# Substitutions in an antibody Fv modelled against a Patescibacteria transcriptional regulator

Target, a Patescibacteria group transcriptional regulator (possibly one domain of it): MDKALKQKLGHRFKIIEGQVRGLEEMLRKDIYCIDIITQISAVKHALAGIEDALMQNHLSTCVVHQMKKGKENTAIGEILKVYKLKRR

Starting Fv, numbered sequentially along each chain: VH: QVQLQQPGAELVRPGASVKLSCKASGYDFDLGWINWFKQRPDQGLEWIGRIYPGFGETHYNQKFKDKAILTVDRSSSTAYMQLSSLTSEDSAVYYCTRDDPEGFYLFVPEYWGQGTSVTVSS VL: DVVMTQTPLSLPVSLGDQASISCRSSQTLPDDEAKFLLHWYLQKPGQSPKLLIYKASNRASGVPDRFSGSGSGTDFTLKISRVEAEDLGVYFCSQYYRSLFTFGGGTKLEIK

The predicted pose of the binder on its target:
Amino acid sequence: MDKALKQKLGHRFKIIEGQVRGLEEMLRKDIYCIDIITQISAVKHALAGIEDALMQNHLSTCVVHQMKKGKENTAIGEILKVYKLKRR
Amino acid sequence: QVQLQQPGAELVRPGASVKLSCKASGYDFDLGWINWFKQRPDQGLEWIGRIYPGFGETHYNQKFKDKAILTVDRSSSTAYMQLSSLTSEDSAVYYCTRDDPEGFYLFVPEYWGQGTSVTVSS
Amino acid sequence: DVVMTQTPLSLPVSLGDQASISCRSSQTLPDDEAKFLLHWYLQKPGQSPKLLIYKASNRASGVPDRFSGSGSGTDFTLKISRVEAEDLGVYFCSQYYRSLFTFGGGTKLEIK
């Protein structure tokens, strides 16, 4: 993985970590449930954005190498596992 | 450093629409709410609504639901608010804001743009 | 609807005086929730609002310790222990409640 991408995703994880801590505080303070649920949805989408970046990196690096090295079935199998996971 | 850049002024005619911009820099645009506020000298600050750029979710003050449409362009890190069917009551300064960019305290408008003064003249 | 009532509307002071600004919410909330949702801003002439105090009593970054916030329930207070010229402007309280930000009408701090 490229060093710049790793640093960007690492920073995004730190932001998400802060947002989850904020959610726990809102729960402790009995903040309106809809506001808590709304922010939970925002965190879920932020994590999905990290997944998309990791998959794009995987496709452009590991999958390309697997196709060149005769490991097509491994590449396809791993992508299908992710597809089935995300479809659920 | 966190910055929210807004144009200084817009002059528009009654009945028209205007699209106000808020260009963000110095933080992760996708992660965190952008709020919009209206300020008139005689009526103080009013919350219009908010948008989460990473997934486009919007929430509106019911008062502004038929007046304002919030959007983003993630590729240019720019939030937009379109105001429609303008009247003299829409003449105000409009601010965009951002919560804590590190995510520690939610729903606290911390960083404010310079504001756009909208004048609706007949 | 929540109404935030600020008093006084205008507060003339001499430099070095203590100033005290009150904010009352029409919405009764448990003390911890009310504190969590209440913030204070200063708007200087020609400028946008600047966050001073968040969650009733926490100073924002760069805010001098002469500013303090306190209060609970429906009644909140911002105090300035020694007013300086840079403190002049309009002070707003705000409360976030059930997905809505509501602001007080403002208190203008000015020199006698």

All structures and effects on binding were predicted by computer rather than measured.

## Heavy Leu31Phe and Tyr52Trp, light Leu37Gly and Arg98Asn

Heavy Leu31 lay against target Arg12, Ile15 and Ala46, and heavy Tyr52 against Ala42. Light Leu37 touched target Ile31, and light Arg98 touched Tyr32. The mutant ranked worse, so the starting design remained the parent. Gly37 made no lasting contact, and the pose shifted, separating heavy Asp30 from target Arg12 and heavy Trp33 from Thr38 and Gln39. The larger rings may have displaced the Fv, although no substitution was isolated.

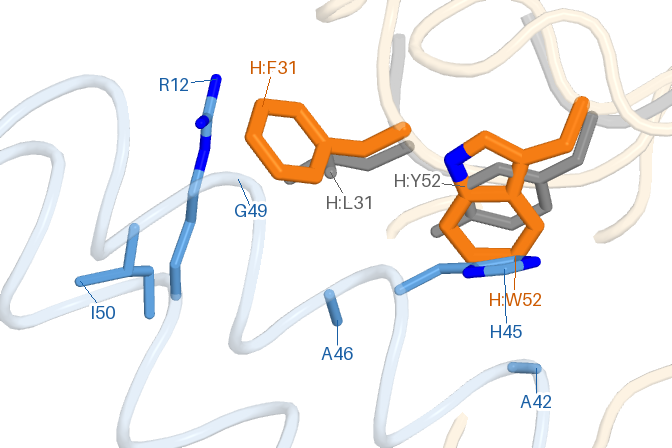
Heavy Leu31Phe and Tyr52Trp near target Arg12, Ala42, His45 and Ala46, with the old binder overlaid on the new pose (old side chains gray, new orange, target residues blue). Dashes in these pictures mark polar contacts in a single prediction; the discussion ignores those that don't recur across predictions.

## Heavy Tyr52Lys

Heavy Tyr52, which rested on target Ala42, was next changed alone. This was expected to reduce affinity and was discarded. Lysine still reached Ala42, but heavy Phe55 lost its hold on Ser41 and Ala42, suggesting that a ring at 52 helped position its neighbour.

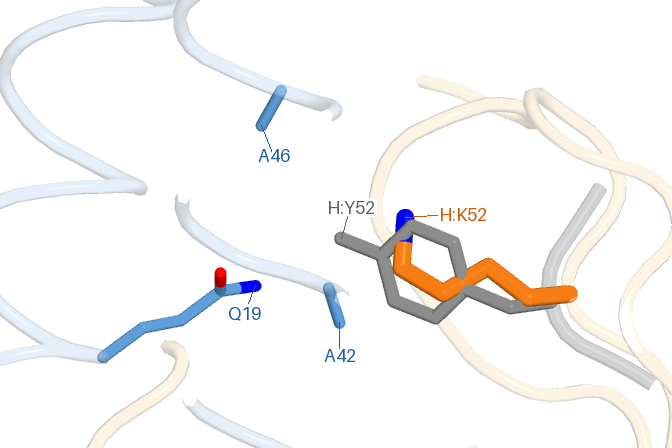
Heavy Tyr52Lys near target Ala42 and Ala46.

## Heavy Phe107Tyr

Heavy Phe107 packed against target Met26 and Asp35. Adding a hydroxyl was expected to enhance affinity, and the mutant became the parent. Tyrosine kept the packing and hydrogen-bonded to the Asp35 backbone, while heavy Leu106 gained contact with target Leu23 and Met26. The new bond probably seated the loop more snugly.

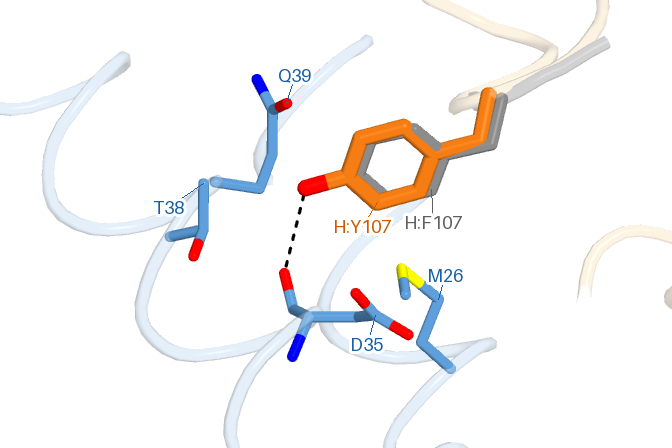
Heavy Phe107Tyr near target Met26, Asp35 and Gln39.

## Light Tyr96Arg

Light Tyr96 both touched and hydrogen-bonded to target Asp35. With arginine the ranking was essentially unchanged, and the parent stood. Arg96 formed a salt bridge with Asp35, but the ring packing and a backbone hydrogen bond from light Ser99 disappeared, perhaps cancelling the gain.

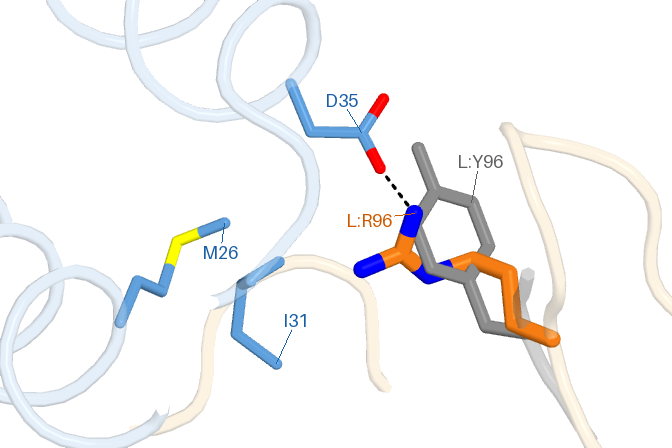
Light Tyr96Arg beside target Asp35.

## Heavy Asp28Glu, Leu106Gln and Tyr107Pro, light Glu33Tyr

Heavy Asp28 formed a salt bridge with target Arg12, and light Glu33 touched Ile31. Heavy Leu106 covered target Gln19, Gly22, Leu23, Met26 and Gln39, beside Tyr107 on Met26 and Asp35. The combination ranked worse and was dropped. Glu28 added a salt bridge to target Lys8 and Tyr33 reached Asp30, but neither Gln106 nor Pro107 stayed in contact. Losing the central packing likely outweighed these peripheral gains.

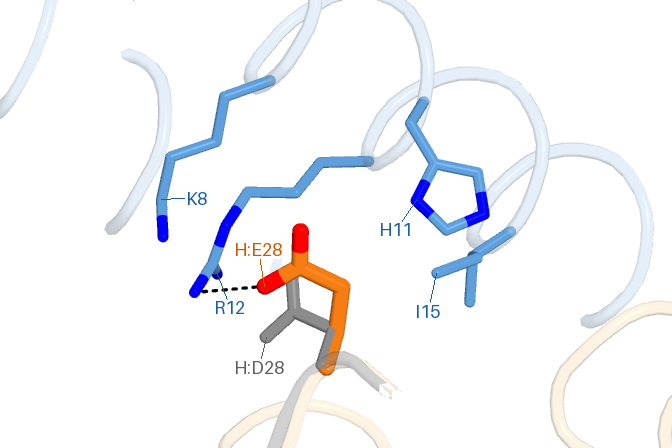
Heavy Asp28Glu near target Lys8, Arg12 and Ile15.

## Heavy His59Ser

Heavy His59 leaned on target Thr38. Shortening it to serine left predicted affinity about the same, and histidine was retained. Ser59 no longer engaged the target, which suggested that this contact contributed little.

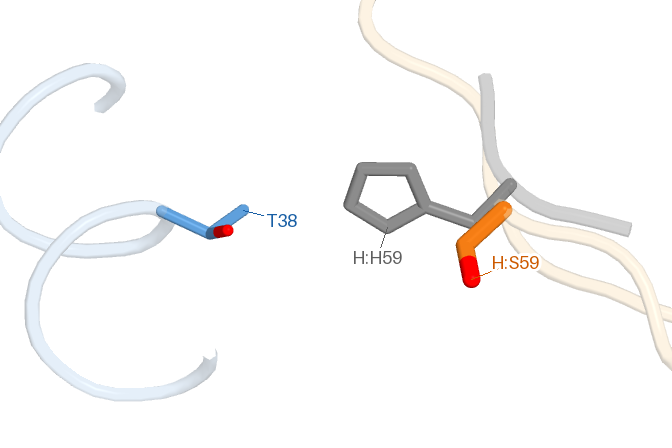
Heavy His59Ser near target Thr38.

## Heavy Phe55Lys

Heavy Phe55 lay across target Ser41, Ala42 and His45. The lysine mutant ranked worse than the parent and was set aside. Lys55 touched only His45, and new hydrogen bonds from heavy Tyr52 and Tyr107 to the target backbone did not compensate. A broad ring probably covered these small helical residues better than a flexible, charged chain.

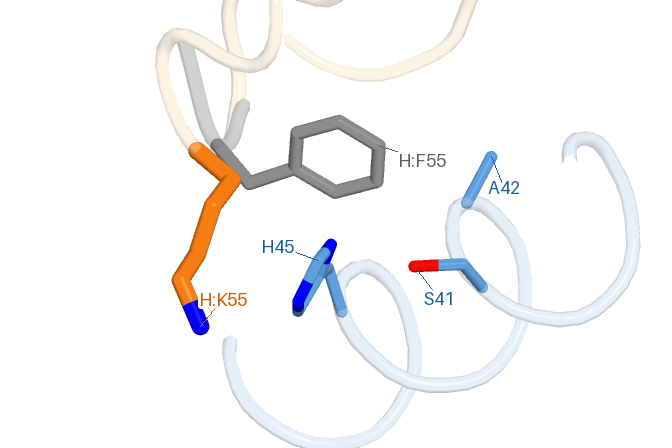
Heavy Phe55Lys near target Ser41, Ala42 and His45.

## Light Tyr96Phe

This substitution removed the hydroxyl through which light Tyr96 bonded to target Asp35. It was expected to enhance affinity and was carried forward. Phe96 still packed on Asp35, and heavy Tyr107 now reached Gln39 as well. Together with the arginine result, this implied that a polar partner for Asp35 was dispensable here; the ring may have settled better without one.

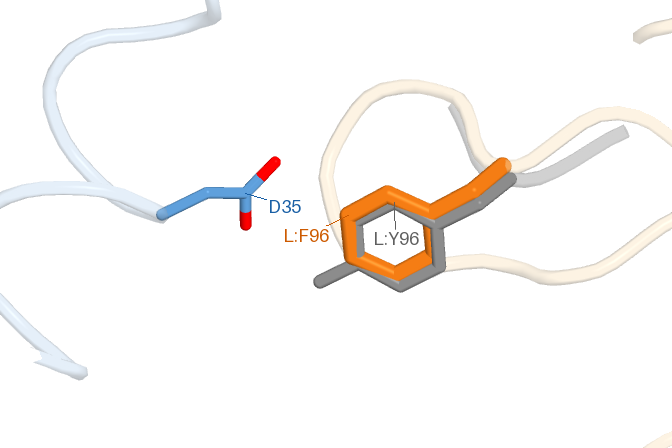
Light Tyr96Phe beside target Asp35.

## Heavy Asp28Asn, Phe104Val and Leu106Met, light Phe96Trp

Heavy Asp28 paired with target Arg12, Phe104 covered Gly18 and Arg21, and Leu106 filled the surface around Gly22. Light Phe96 rested on target Asp35. This mutant ranked far worse and was rejected. Neutral Asn28 lost the salt bridge, Val104 lost Arg21, and Met106 lost Leu23 and Met26. Trp96 hydrogen-bonded to Asp35, but light Ser99 gave up its backbone bond there, and light Glu33 came close to that like charge. The penalty was plausibly cumulative.

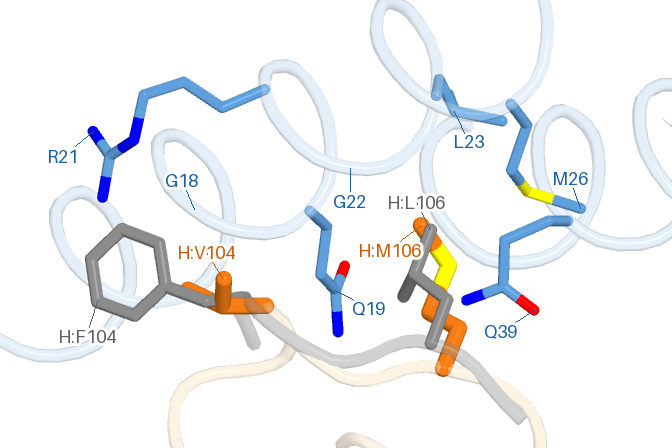
Heavy Leu106Met and Phe104Val near target Gly18, Arg21, Gly22, Leu23 and Met26.

## Heavy Leu31Met

Heavy Leu31 sat against target Arg12, Ile15 and Ala46. Methionine was expected to make little difference to affinity, so leucine stayed. Met31 kept those contacts, reached Ile16 and formed a backbone hydrogen bond to Gln19. Either nonpolar chain apparently suited the site, and the added contacts did not translate into a gain.

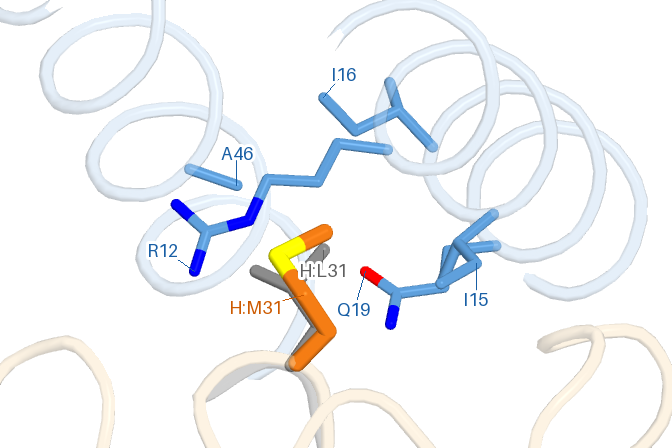
Heavy Leu31Met near target Arg12, Ile15, Ile16, Gln19 and Ala46.

## Heavy Phe55Trp

The heavy Phe55 ring, lying on target Ser41, Ala42 and His45, was enlarged. The mutant ranked level with the parent and was not adopted. Trp55 preserved the packing, extended to Thr38 and hydrogen-bonded to His45. Phenylalanine seemed already to supply the coverage that mattered.

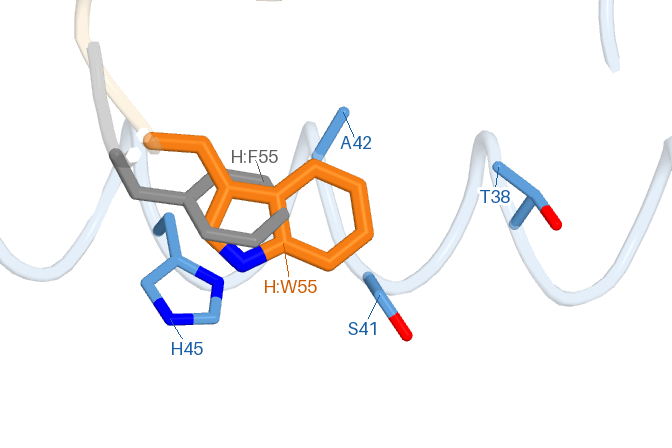
Heavy Phe55Trp near target Thr38, Ser41, Ala42 and His45.

## Heavy Leu31Gln, His59Tyr, Gly103Gln and Tyr107Thr

Heavy Leu31 contacted target Arg12, Ile15 and Ala46, His59 touched Thr38, and Gly103 bonded backbone to backbone with Gln19. Heavy Tyr107 spanned target Met26, Asp35 and Gln39. Together the substitutions were expected to reduce affinity sharply, and the parent was kept. Tyr59 still met Thr38, but Gln31 retained only Ala46, Gln103 disengaged and Thr107 merely grazed Gln39. Heavy Asp30 also lost its salt bridge to Arg12. Weakening separate anchors at once probably explained the large drop.

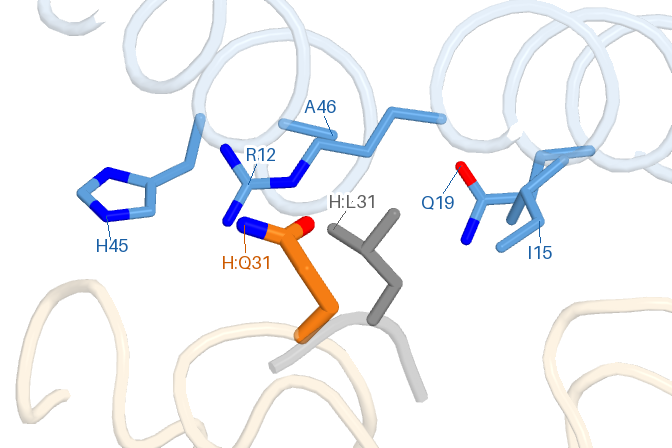
Heavy Leu31Gln near target Arg12, Ile15 and Ala46.

## Heavy Leu31Met, Tyr52His and Glu102Ala, light Glu33Lys

Heavy Leu31 packed on target Arg12, Ile15 and Ala46, and Tyr52 on Ala42. Heavy Glu102 only brushed target His11, Lys14, Ile15 and Gly18, as light Glu33 did Lys29, Asp30 and Ile31. The mutant ranked better and became the parent. Met31 again reached Ile16 and Gln19, while His52 and Ala102 made only faint contact. Lys33 packed on target Asp30 and Ile31 and hydrogen-bonded to the Asp30 backbone. A positive charge may have suited this loop with its aspartate. Since Leu31Met alone had been neutral, the gain probably involved the other substitutions, but none could be credited individually.

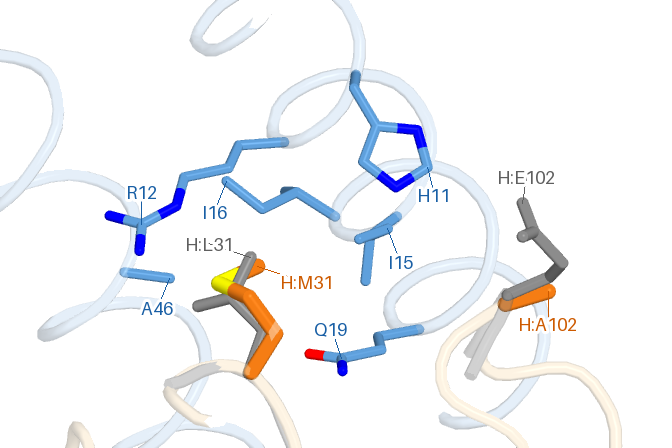
Heavy Leu31Met and Glu102Ala near target His11, Arg12, Ile15, Ile16 and Gln19.

## Heavy His59Arg

Heavy His59 still rested on target Thr38. No appreciable change in affinity was expected from arginine, and the parent stood. Arg59 exchanged the packing for a hydrogen bond to Thr38. As with serine, the result pointed to a tolerant position.

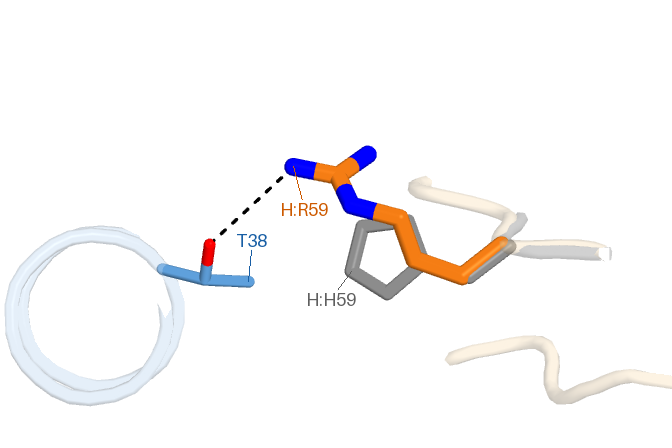
Heavy His59Arg near target Thr38.

## Heavy Met31Glu, Pro101Leu and Tyr107Phe, light Lys33Glu

Heavy Met31 occupied the patch around target Ile15 and Ile16, which Pro101 skimmed at Ile15. Heavy Tyr107 and light Lys33 bonded to the backbones of target Asp35 and Asp30, respectively. The mutant ranked far worse and was abandoned. Glu31 traded its packing for a salt bridge with Arg12, while heavy Asp30 lost its own. Leu101 gained a backbone bond to Gln19, but Phe107 and Glu33 lost their hydrogen bonds. Phenylalanine at 107 had already ranked below tyrosine, and placing a charge on the nonpolar patch likely added to the cost.

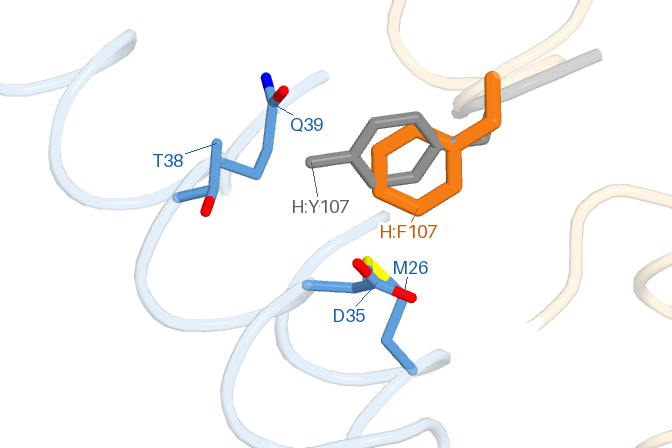
Heavy Tyr107Phe near target Met26, Asp35 and Gln39.

## The resulting design

The best design carried heavy Leu31Met, Tyr52His, Glu102Ala and Phe107Tyr with light Glu33Lys and Tyr96Phe. It ranked far better than the starting Fv, and its interface was predicted with confidence.

Final sequence: VH: QVQLQQPGAELVRPGASVKLSCKASGYDFDMGWINWFKQRPDQGLEWIGRIHPGFGETHYNQKFKDKAILTVDRSSSTAYMQLSSLTSEDSAVYYCTRDDPAGFYLYVPEYWGQGTSVTVSS VL: DVVMTQTPLSLPVSLGDQASISCRSSQTLPDDKAKFLLHWYLQKPGQSPKLLIYKASNRASGVPDRFSGSGSGTDFTLKISRVEAEDLGVYFCSQFYRSLFTFGGGTKLEIK

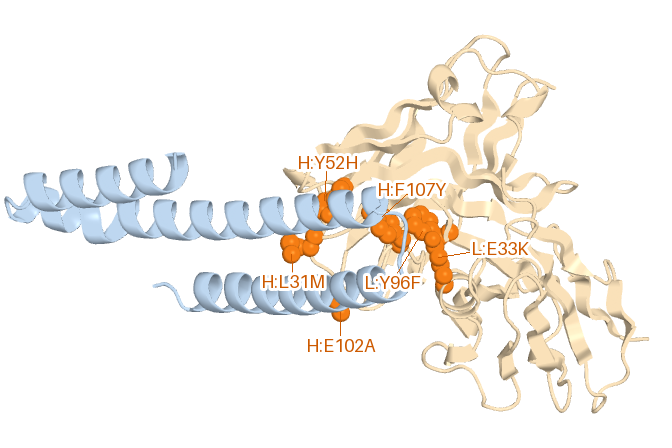
The final complex, with the target pale blue, the binder pale orange and side chains differing from the start as orange spheres.

## What the predictions favored against this target

The clearest preferences lay around target Met26, Asp35 and Gln39. Heavy 107 favored tyrosine, which combined ring packing with a bond to the target backbone, and light 96 favored phenylalanine. Heavy 55 did best with an aromatic ring over target Ser41, Ala42 and His45. Heavy 31 accepted leucine or methionine against target Ile15 and Ala46, whereas heavy 59 tolerated varied side chains.

Combined mutants gave weaker support for leucine at heavy 106, acidic heavy 28 and 30 facing target Arg12, and lysine at light 33. Heavy Trp33 on target Thr38 and Gln39, light Phe36 on Met26 and Ile31, light Lys55 on Glu25 and light Ser99 on Asp35 also carried the interface, but were never varied.

The predictions disfavored lysine at heavy 52 or 55 and, in combinations, polar side chains at heavy 31 or 106 and loss of the ring at heavy 107. New salt bridges that replaced existing packing brought no predicted gain in affinity.